# Side-chain swaps in a nanobody against a DUF5067 protein

The target was a DUF5067 domain-containing protein from Bifidobacterium psychraerophilum, possibly a single domain of it: MSAGHVKVVSMQKTANDYEGKATVMVTYEWTNTGSDTMFMSAFDFKAFQNGTSLGTAIYTDNPQGYDGEAQMKTIKKGVKQTVQAAYVLSDQTSPVSVEVSDFIGGSNKIAKEFTL

The starting binder was a 125-residue nanobody: QVQLVETGGGLVQAGGSLRLSCAASGRIVKVLVMAWFRQAPGTEREFVALIDIRGNIQYADSVKGRFVISRDNDKNMAYLQMNSLKSEDTAIYYCGAKVLTRDSDTGEPYFYRYWGQGTQVTVSS

This is the structural model for those sequences.
Amino acid sequence: MSAGHVKVVSMQKTANDYEGKATVMVTYEWTNTGSDTMFMSAFDFKAFQNGTSLGTAIYTDNPQGYDGEAQMKTIKKGVKQTVQAAYVLSDQTSPVSVEVSDFIGGSNKIAKEFTL
Amino acid sequence: QVQLVETGGGLVQAGGSLRLSCAASGRIVKVLVMAWFRQAPGTEREFVALIDIRGNIQYADSVKGRFVISRDNDKNMAYLQMNSLKSEDTAIYYCGAKVLTRDSDTGEPYFYRYWGQGTQVTVSS
């Protein structure tokens, strides 16, 4: 990854969203290797079920362990950060495929699949 | 739907300057990143510059010190001031953006990457 080193650490089912839909929280870890930036700017990160992208979960109250602000905090070169993203499940049985790629382009992409 | 429209391209003499603009419009909650890429004939699209909603900026090494990116968050605009232009800067310049939008059917928020149609910049020697 041109903006930094990133890995998909874990996924867990967590609180329902504000409409009562089931969700998962994905934890990422990254180290910024370049200029000051934030996770949201450095990477495109997505989740899929059955080949269809999942929407971003919105909560009335954030579940434990979910820091909704982390994705948009500027970090300096060499700093390591843990961030979370939450997704609305389209079903509760199919695997979830998580993908991360560089925003600025290139062919680098990482993917990890999780069972529910 | 979100649209990105580039303006300001044209023909300019080497050593001259141009200012490109990118306007984002449509179904937008927030524009998180605005960026410029370029592609010359027979080459791959290459990154030029980006600016995010927090004001963090990156440049490709080939343009550092000559190009300046800026944005107007309220108008969802980004600008690229290109100074000391060289013949190797000749390319189609594309605006790209990462946008928080909402699905028109479900109302669910998601982040999506959009591209403009491009504007030609030609630097003559």

The site combined a short helical stretch of the target (M40, S41), a strand (F43, D44) and surrounding loops, including those bearing M38, T56, M72 and F103. All three of the nanobody's binding loops, CDR1, CDR2 and CDR3, reached this surface, and its framework residues F37 and F47 rested on target I104. Residues are numbered sequentially along each chain, not by an antibody scheme.

Every structure here, and every gain or loss in binding, was computed rather than measured. At each step, a script made swaps in the best design so far, called the template, and the variant was compared with it.

Step 1. Variant Q58→T + R113→H was predicted to be strongly affinity-lowering. In the template, binder R113 in CDR3 formed a salt bridge with target D44, hydrogen-bonded to the backbone of target F103 and lay against that residue. Histidine, shorter and mostly uncharged, only grazed D44. Binder position 58 in CDR2 hardly met the target with either side chain, so losing the arginine was the likelier cause. The starting design remained the template.

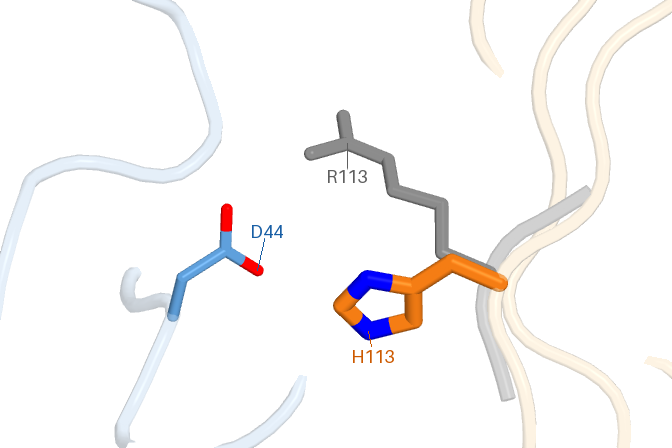
R113→H near target D44, with the old binder laid onto the new pose, the old side chain in gray, the new one in orange and target residues in blue. Each close-up shows one of several predicted models, with close polar atoms joined by dashes; some don't hold up in repeat predictions, and the text doesn't count them.

Step 2. Computed for K30→L + N56→H + T106→S: tighter binding to the target. Binder N56 in CDR2 had touched target D36 and T37 and hydrogen-bonded to T74. Histidine kept all of this while its ring also settled against target M38 and T74. Binder positions 30 and 106 had no lasting contact before or after. The wider footprint may have helped, but the gain could not be assigned to any one swap. This variant became the template.

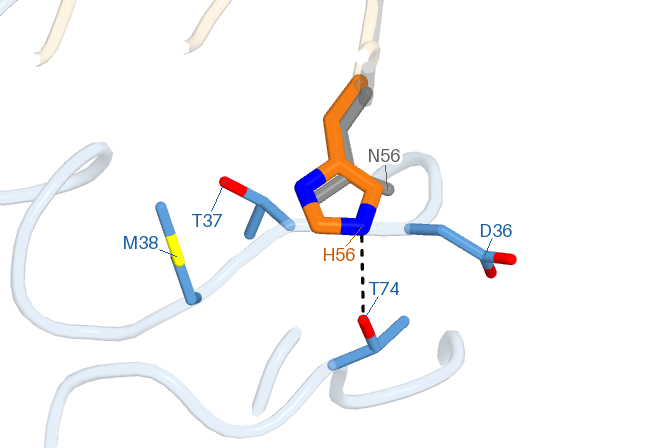
N56→H beside target D36, T37, M38 and T74.

Step 3. The Y110→A + R113→W variant showed much poorer predicted binding. Tryptophan at binder position 113 still leaned on target F103, but it lacked arginine's salt bridge to D44 and its hydrogen bonds to the D102 and F103 backbone. Binder K98 lost its own bridge to D44 as well. Also in CDR3, alanine gave up Y110's contact with target G55 and merely brushed T56. Bulk alone appeared to be a poor substitute for charge beside D44, and the template stayed.

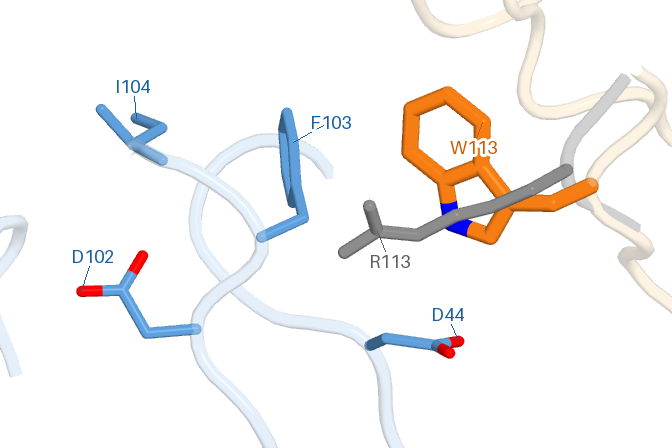
R113→W among target D44, D102, F103 and I104.

Step 4. In silico, V33→A + A35→R + R113→M lowered affinity sharply. The variant could not be placed reliably on the target, leaving only the old contacts to reason from. All three binder positions had touched target F103, and V33 had also met S41. The swaps shrank one nonpolar side chain, put a long charged one where a methyl group had sat, and removed a charge facing target D44. Any of these could have done the damage, and none was kept.

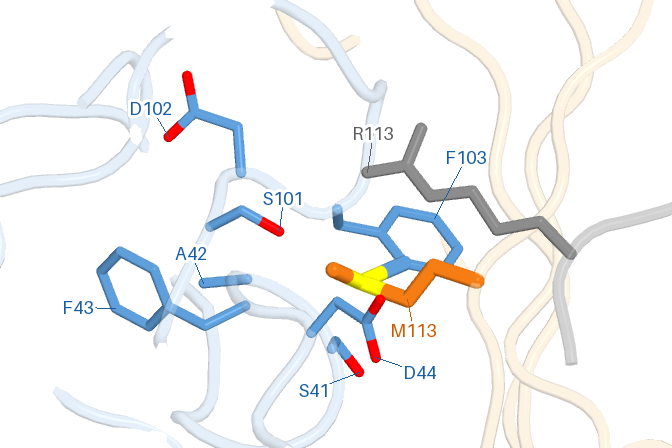
R113→M with target S41, F43, D44, D102 and F103 among the surrounding residues.

Step 5. If R54→Y + Y110→G were made, the model suggested, binding would probably be compromised. Binder R54 in CDR2 had lain along target M38 and hydrogen-bonded to the backbone of M72. Tyrosine touched both methionines but lost the hydrogen bond. Glycine at binder position 110 had no side chain to cover target G55, while contact with target M38 passed from binder D52 to L32. The new aromatic packing apparently did not repay these losses, so the template was unchanged.

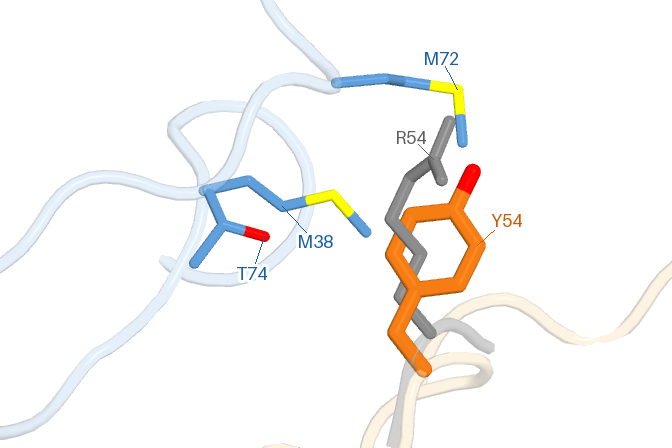
R54→Y next to target M38, M72 and T74.

Step 6. Variant E108→L was predicted to be affinity-enhancing. The binder's glutamate in CDR3 had formed a salt bridge with target K21. Leucine traded that for packing against target G55 and V88, and neighboring binder P109 drew closer to target T56. As a lone swap, it earned the credit. Surface salt bridges compete with water and often contribute little, so covering a nonpolar patch was plausibly the better bargain. L108 entered the template.

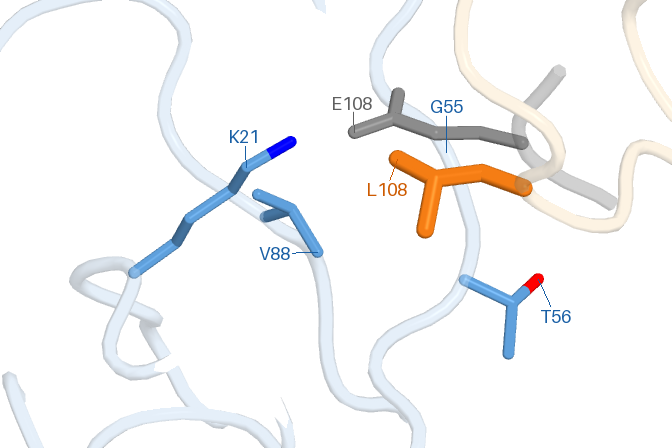
E108→L with target K21, G55, T56 and V88.

Step 7. Computed for A35→Y + K98→H + L108→W: far weaker binding, with no trustworthy arrangement of the complex. Binder K98 in CDR3 had hydrogen-bonded to the backbone of target M40 and F43, paired with D44 and touched F103. Histidine probably lacked the reach and charge for that job. The other swaps put large rings where binder A35 met target F103 and binder L108 met G55 and V88, so crowding was also possible. All three were dropped.

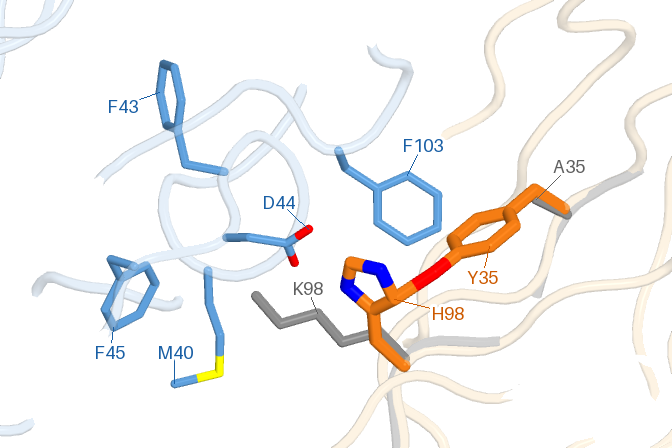
K98→H and A35→Y, laid onto the earlier design's pose, near target M40, F43, D44, F45 and F103.

Step 8. The D52→S + P109→L variant showed much poorer computed binding, and its position on the target was uncertain. Binder D52 in CDR2 had hydrogen-bonded to target S41 and fitted against M38 and S41. Serine is shorter and uncharged, and may have been unable to do the same. Binder P109 had made a backbone-to-backbone hydrogen bond with target T56 and packed against T56 and I58. Which swap mattered more was unresolved, and the template stood.

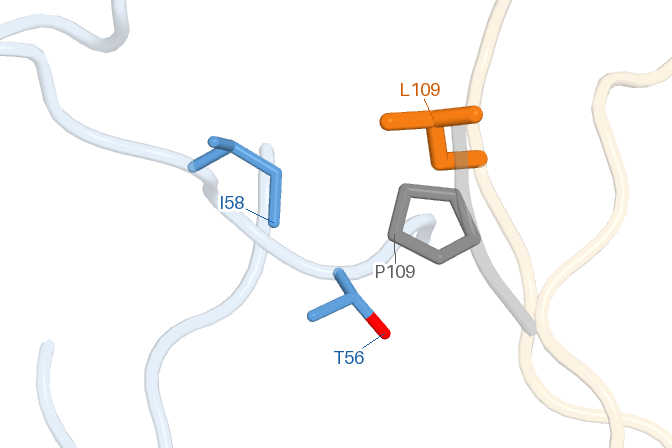
P109→L beside target T56 and I58.

Step 9. In silico, L32→F + K98→F + P109→F cut affinity severely, and no convincing complex emerged. Binder L32 in CDR1 had rested on target M40, and binder P109 on target T56 and I58, both settings where a ring was at least conceivable. Phenylalanine at binder position 98, however, could offer neither a charge to target D44 nor side-chain hydrogen bonds to the nearby backbone. That made it the main suspect, though an unproven one. The variant was set aside.

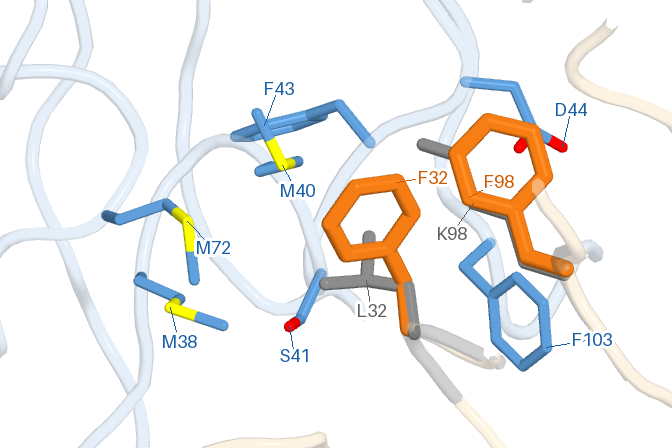
K98→F and L32→F, laid onto the earlier design's pose, with target M38, M40, F43, D44, M72 and F103.

Step 10. If L108→N + Y110→R were made, binding would probably be badly compromised, according to a prediction that found no dependable pose. In the template, binder L108 covered target G55 and V88, while binder Y110 lay along target S53, L54 and G55 and hydrogen-bonded to the G55 backbone. A polar amide and a charged side chain likely suited this largely uncharged surface less well than leucine and an aromatic ring. Neither swap went forward.

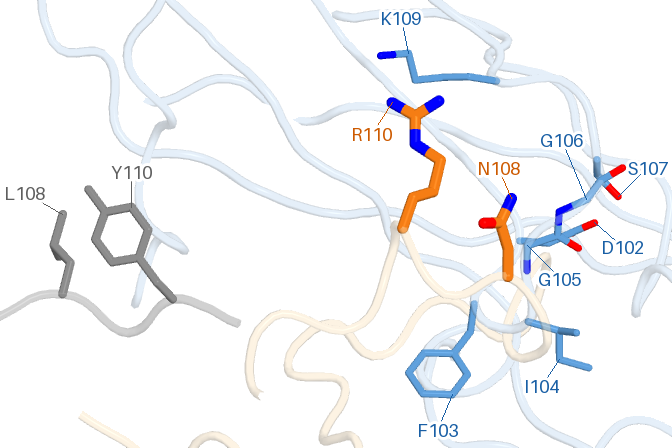
Y110→R and L108→N, laid onto the earlier design's pose, with target D102, F103, I104 and the residues that follow them.

Step 11. Variant V33→Y was predicted to be strongly affinity-lowering. Tyrosine in CDR1 touched the same target residues as valine had, S41 and F103, and binder L32 even picked up target M38. But binder K98 lost both its salt bridge to target D44 and its contact with F103. With only one swap involved, a reasonable reading was that the large ring disturbed the lysine. A side chain can keep its own contacts and still spoil a neighbor's. The template retained valine.

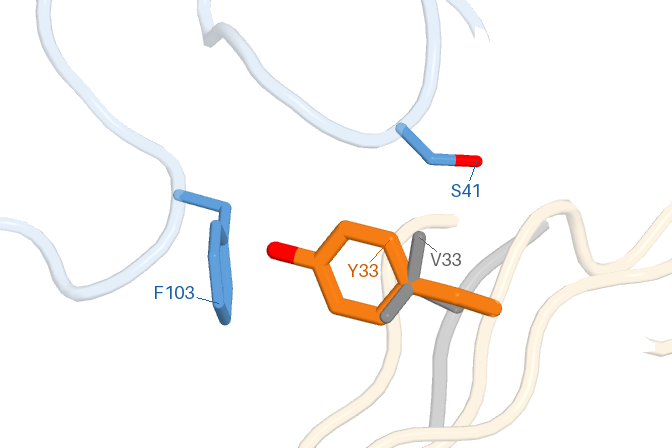
V33→Y against target S41 and F103.

Step 12. Computed for V33→Q + P109→G: weaker binding to the target. Glutamine at binder position 33 added hydrogen bonds to target S41, yet binder K98 again lost touch with target F103. Glycine at binder position 109 preserved the backbone pairing with target T56 but no longer packed against T56 or I58. Next door, binder Y110 lost target S53 and its hydrogen bond to G55. The new polar contacts seemed insufficient to offset the lost packing, and the template held.

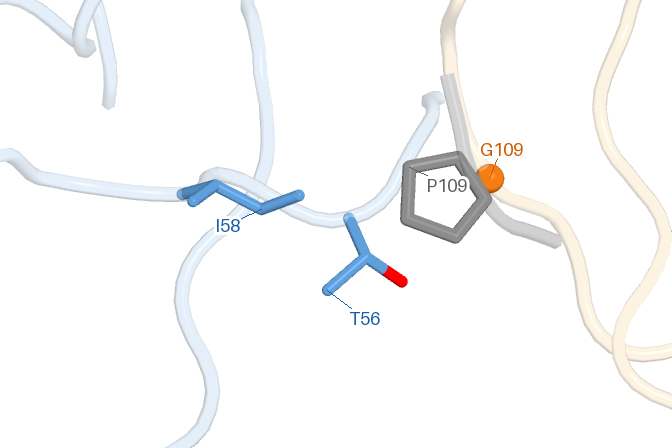
P109→G near target T56 and I58.

Step 13. The L32→V + R54→Y + Y110→L variant showed poorer modelled binding. Valine at binder position 32 still reached target M40. Tyrosine at binder position 54 behaved as in step 5, touching target M38 and M72 without the hydrogen bond. Leucine at binder position 110 kept contact with target G55 but lost S53, L54 and the bond to the G55 backbone. Positions 54 and 110 thus offered the clearest explanations, although they could not be separated. These swaps were discarded.

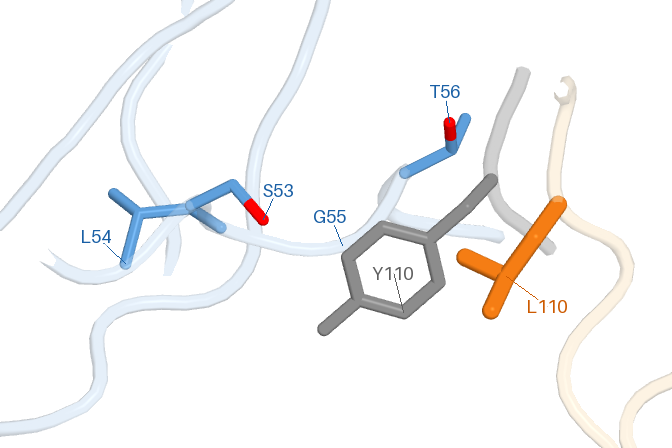
Y110→L alongside target S53, L54, G55 and T56.

Step 14. In silico, H56→D + K98→Y + L108→N lowered affinity steeply and left the binder without a credible placement. Aspartate at binder position 56 would have put a negative charge near target D36. Tyrosine at binder position 98 removed a positive charge from beside target D44, and asparagine replaced the binder leucine that had covered target V88. Each was a plausible liability, so the template continued as it was.

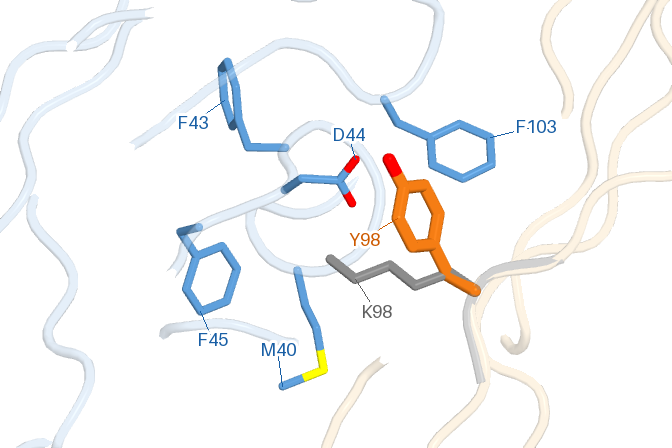
K98→Y, laid onto the earlier design's pose, near target M40, F43, D44, F45 and F103.

Step 15. If H56→N + P109→Y + Y112→D were made, binding was expected to be improved. Binder Y112 in CDR3 had made no regular contact, whereas aspartate formed a salt bridge with target K46. Tyrosine at binder position 109 kept the backbone bond to target T56 and the packing on I58, showing that proline was not required. Asparagine, back at binder position 56, lost target M38 but held its hydrogen bond to T74. Elsewhere, binder K98 packed more closely against target M40 and D44, while binder Y110 lost target S53 and its bond to G55. The new salt bridge was an appealing explanation but was not tested alone. All three swaps joined the template.

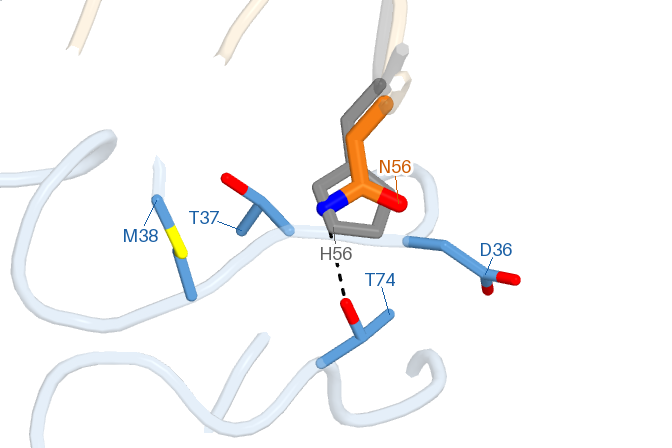
H56→N beside target D36, T37, M38 and T74.

Step 16. Variant L32→P + F111→Y was predicted to be affinity-enhancing. Proline at binder position 32 stayed on target M40 and let go of M72, which binder L30 now touched. Tyrosine at binder position 111 kept phenylalanine's packing on target M40 and its backbone hydrogen bond to K46, but lost T56. Binder A35 also lost target F103, and binder R54 lost target M38. These contacts did not account for the gain, though proline may have stiffened CDR1 in a useful shape. The variant became the template.

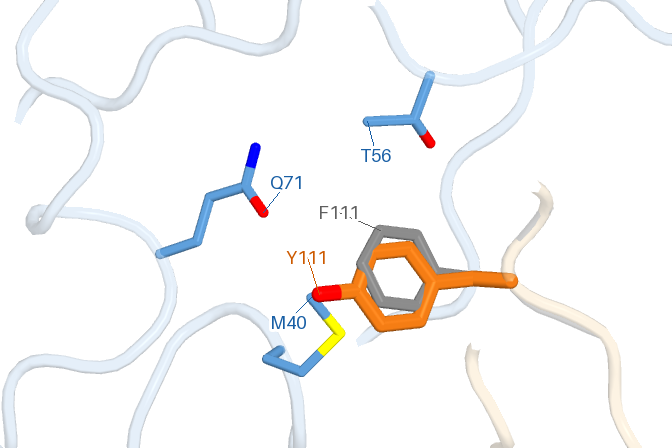
F111→Y with target M40, T56 and Q71.

That design was the best overall, with a confidently modelled interface and far better predicted binding than the start. It carried K30→L + L32→P + T106→S + E108→L + P109→Y + F111→Y + Y112→D: QVQLVETGGGLVQAGGSLRLSCAASGRIVLVPVMAWFRQAPGTEREFVALIDIRGNIQYADSVKGRFVISRDNDKNMAYLQMNSLKSEDTAIYYCGAKVLTRDSDSGLYYYDRYWGQGTQVTVSS

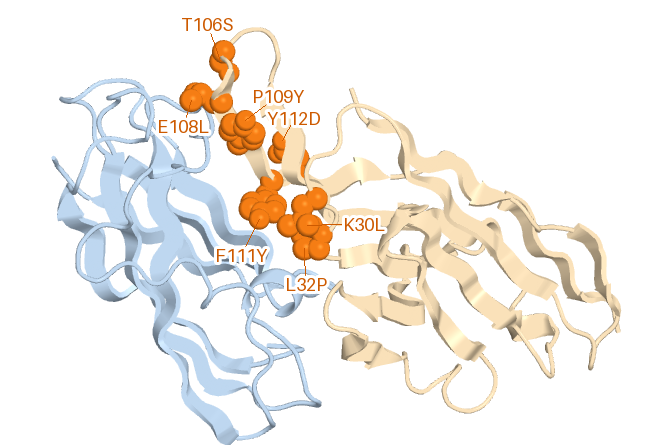
The whole final complex, with the target in pale blue, the binder in pale orange and the side chains that differ from the start as orange spheres.

For this target, the predictions favored long, positive side chains at binder positions 98 and 113, which paired with target D44 and hydrogen-bonded to the nearby backbone. Every variant replacing either fared far worse, although each carried other swaps too. Around target F103 and I104, they favored compact V33 and A35 on the binder, supported by L50 and F47. In CDR2, the best design kept hydrogen-bonding side chains: D52 for target S41, R54 for the M72 backbone and N56 for T74, where histidine also served.

Along the rest of CDR3, the predictions favored leucine at 108 against target V88, proline or tyrosine at 109 over I58 with the backbone bonded to T56, and tyrosine at 110 along L54 and G55. The best design also placed an aspartate at 112 opposite target K46, and covered target M40 with an aromatic ring at 111 and a small nonpolar residue at 32. The changes to avoid, on these computed results, were a bulky ring at binder position 33 and, less certainly, large residues at 35, polar ones at 108, replacement of Y110, and loss of the hydrogen bonds at 52 and 54 or of either positive charge facing target D44.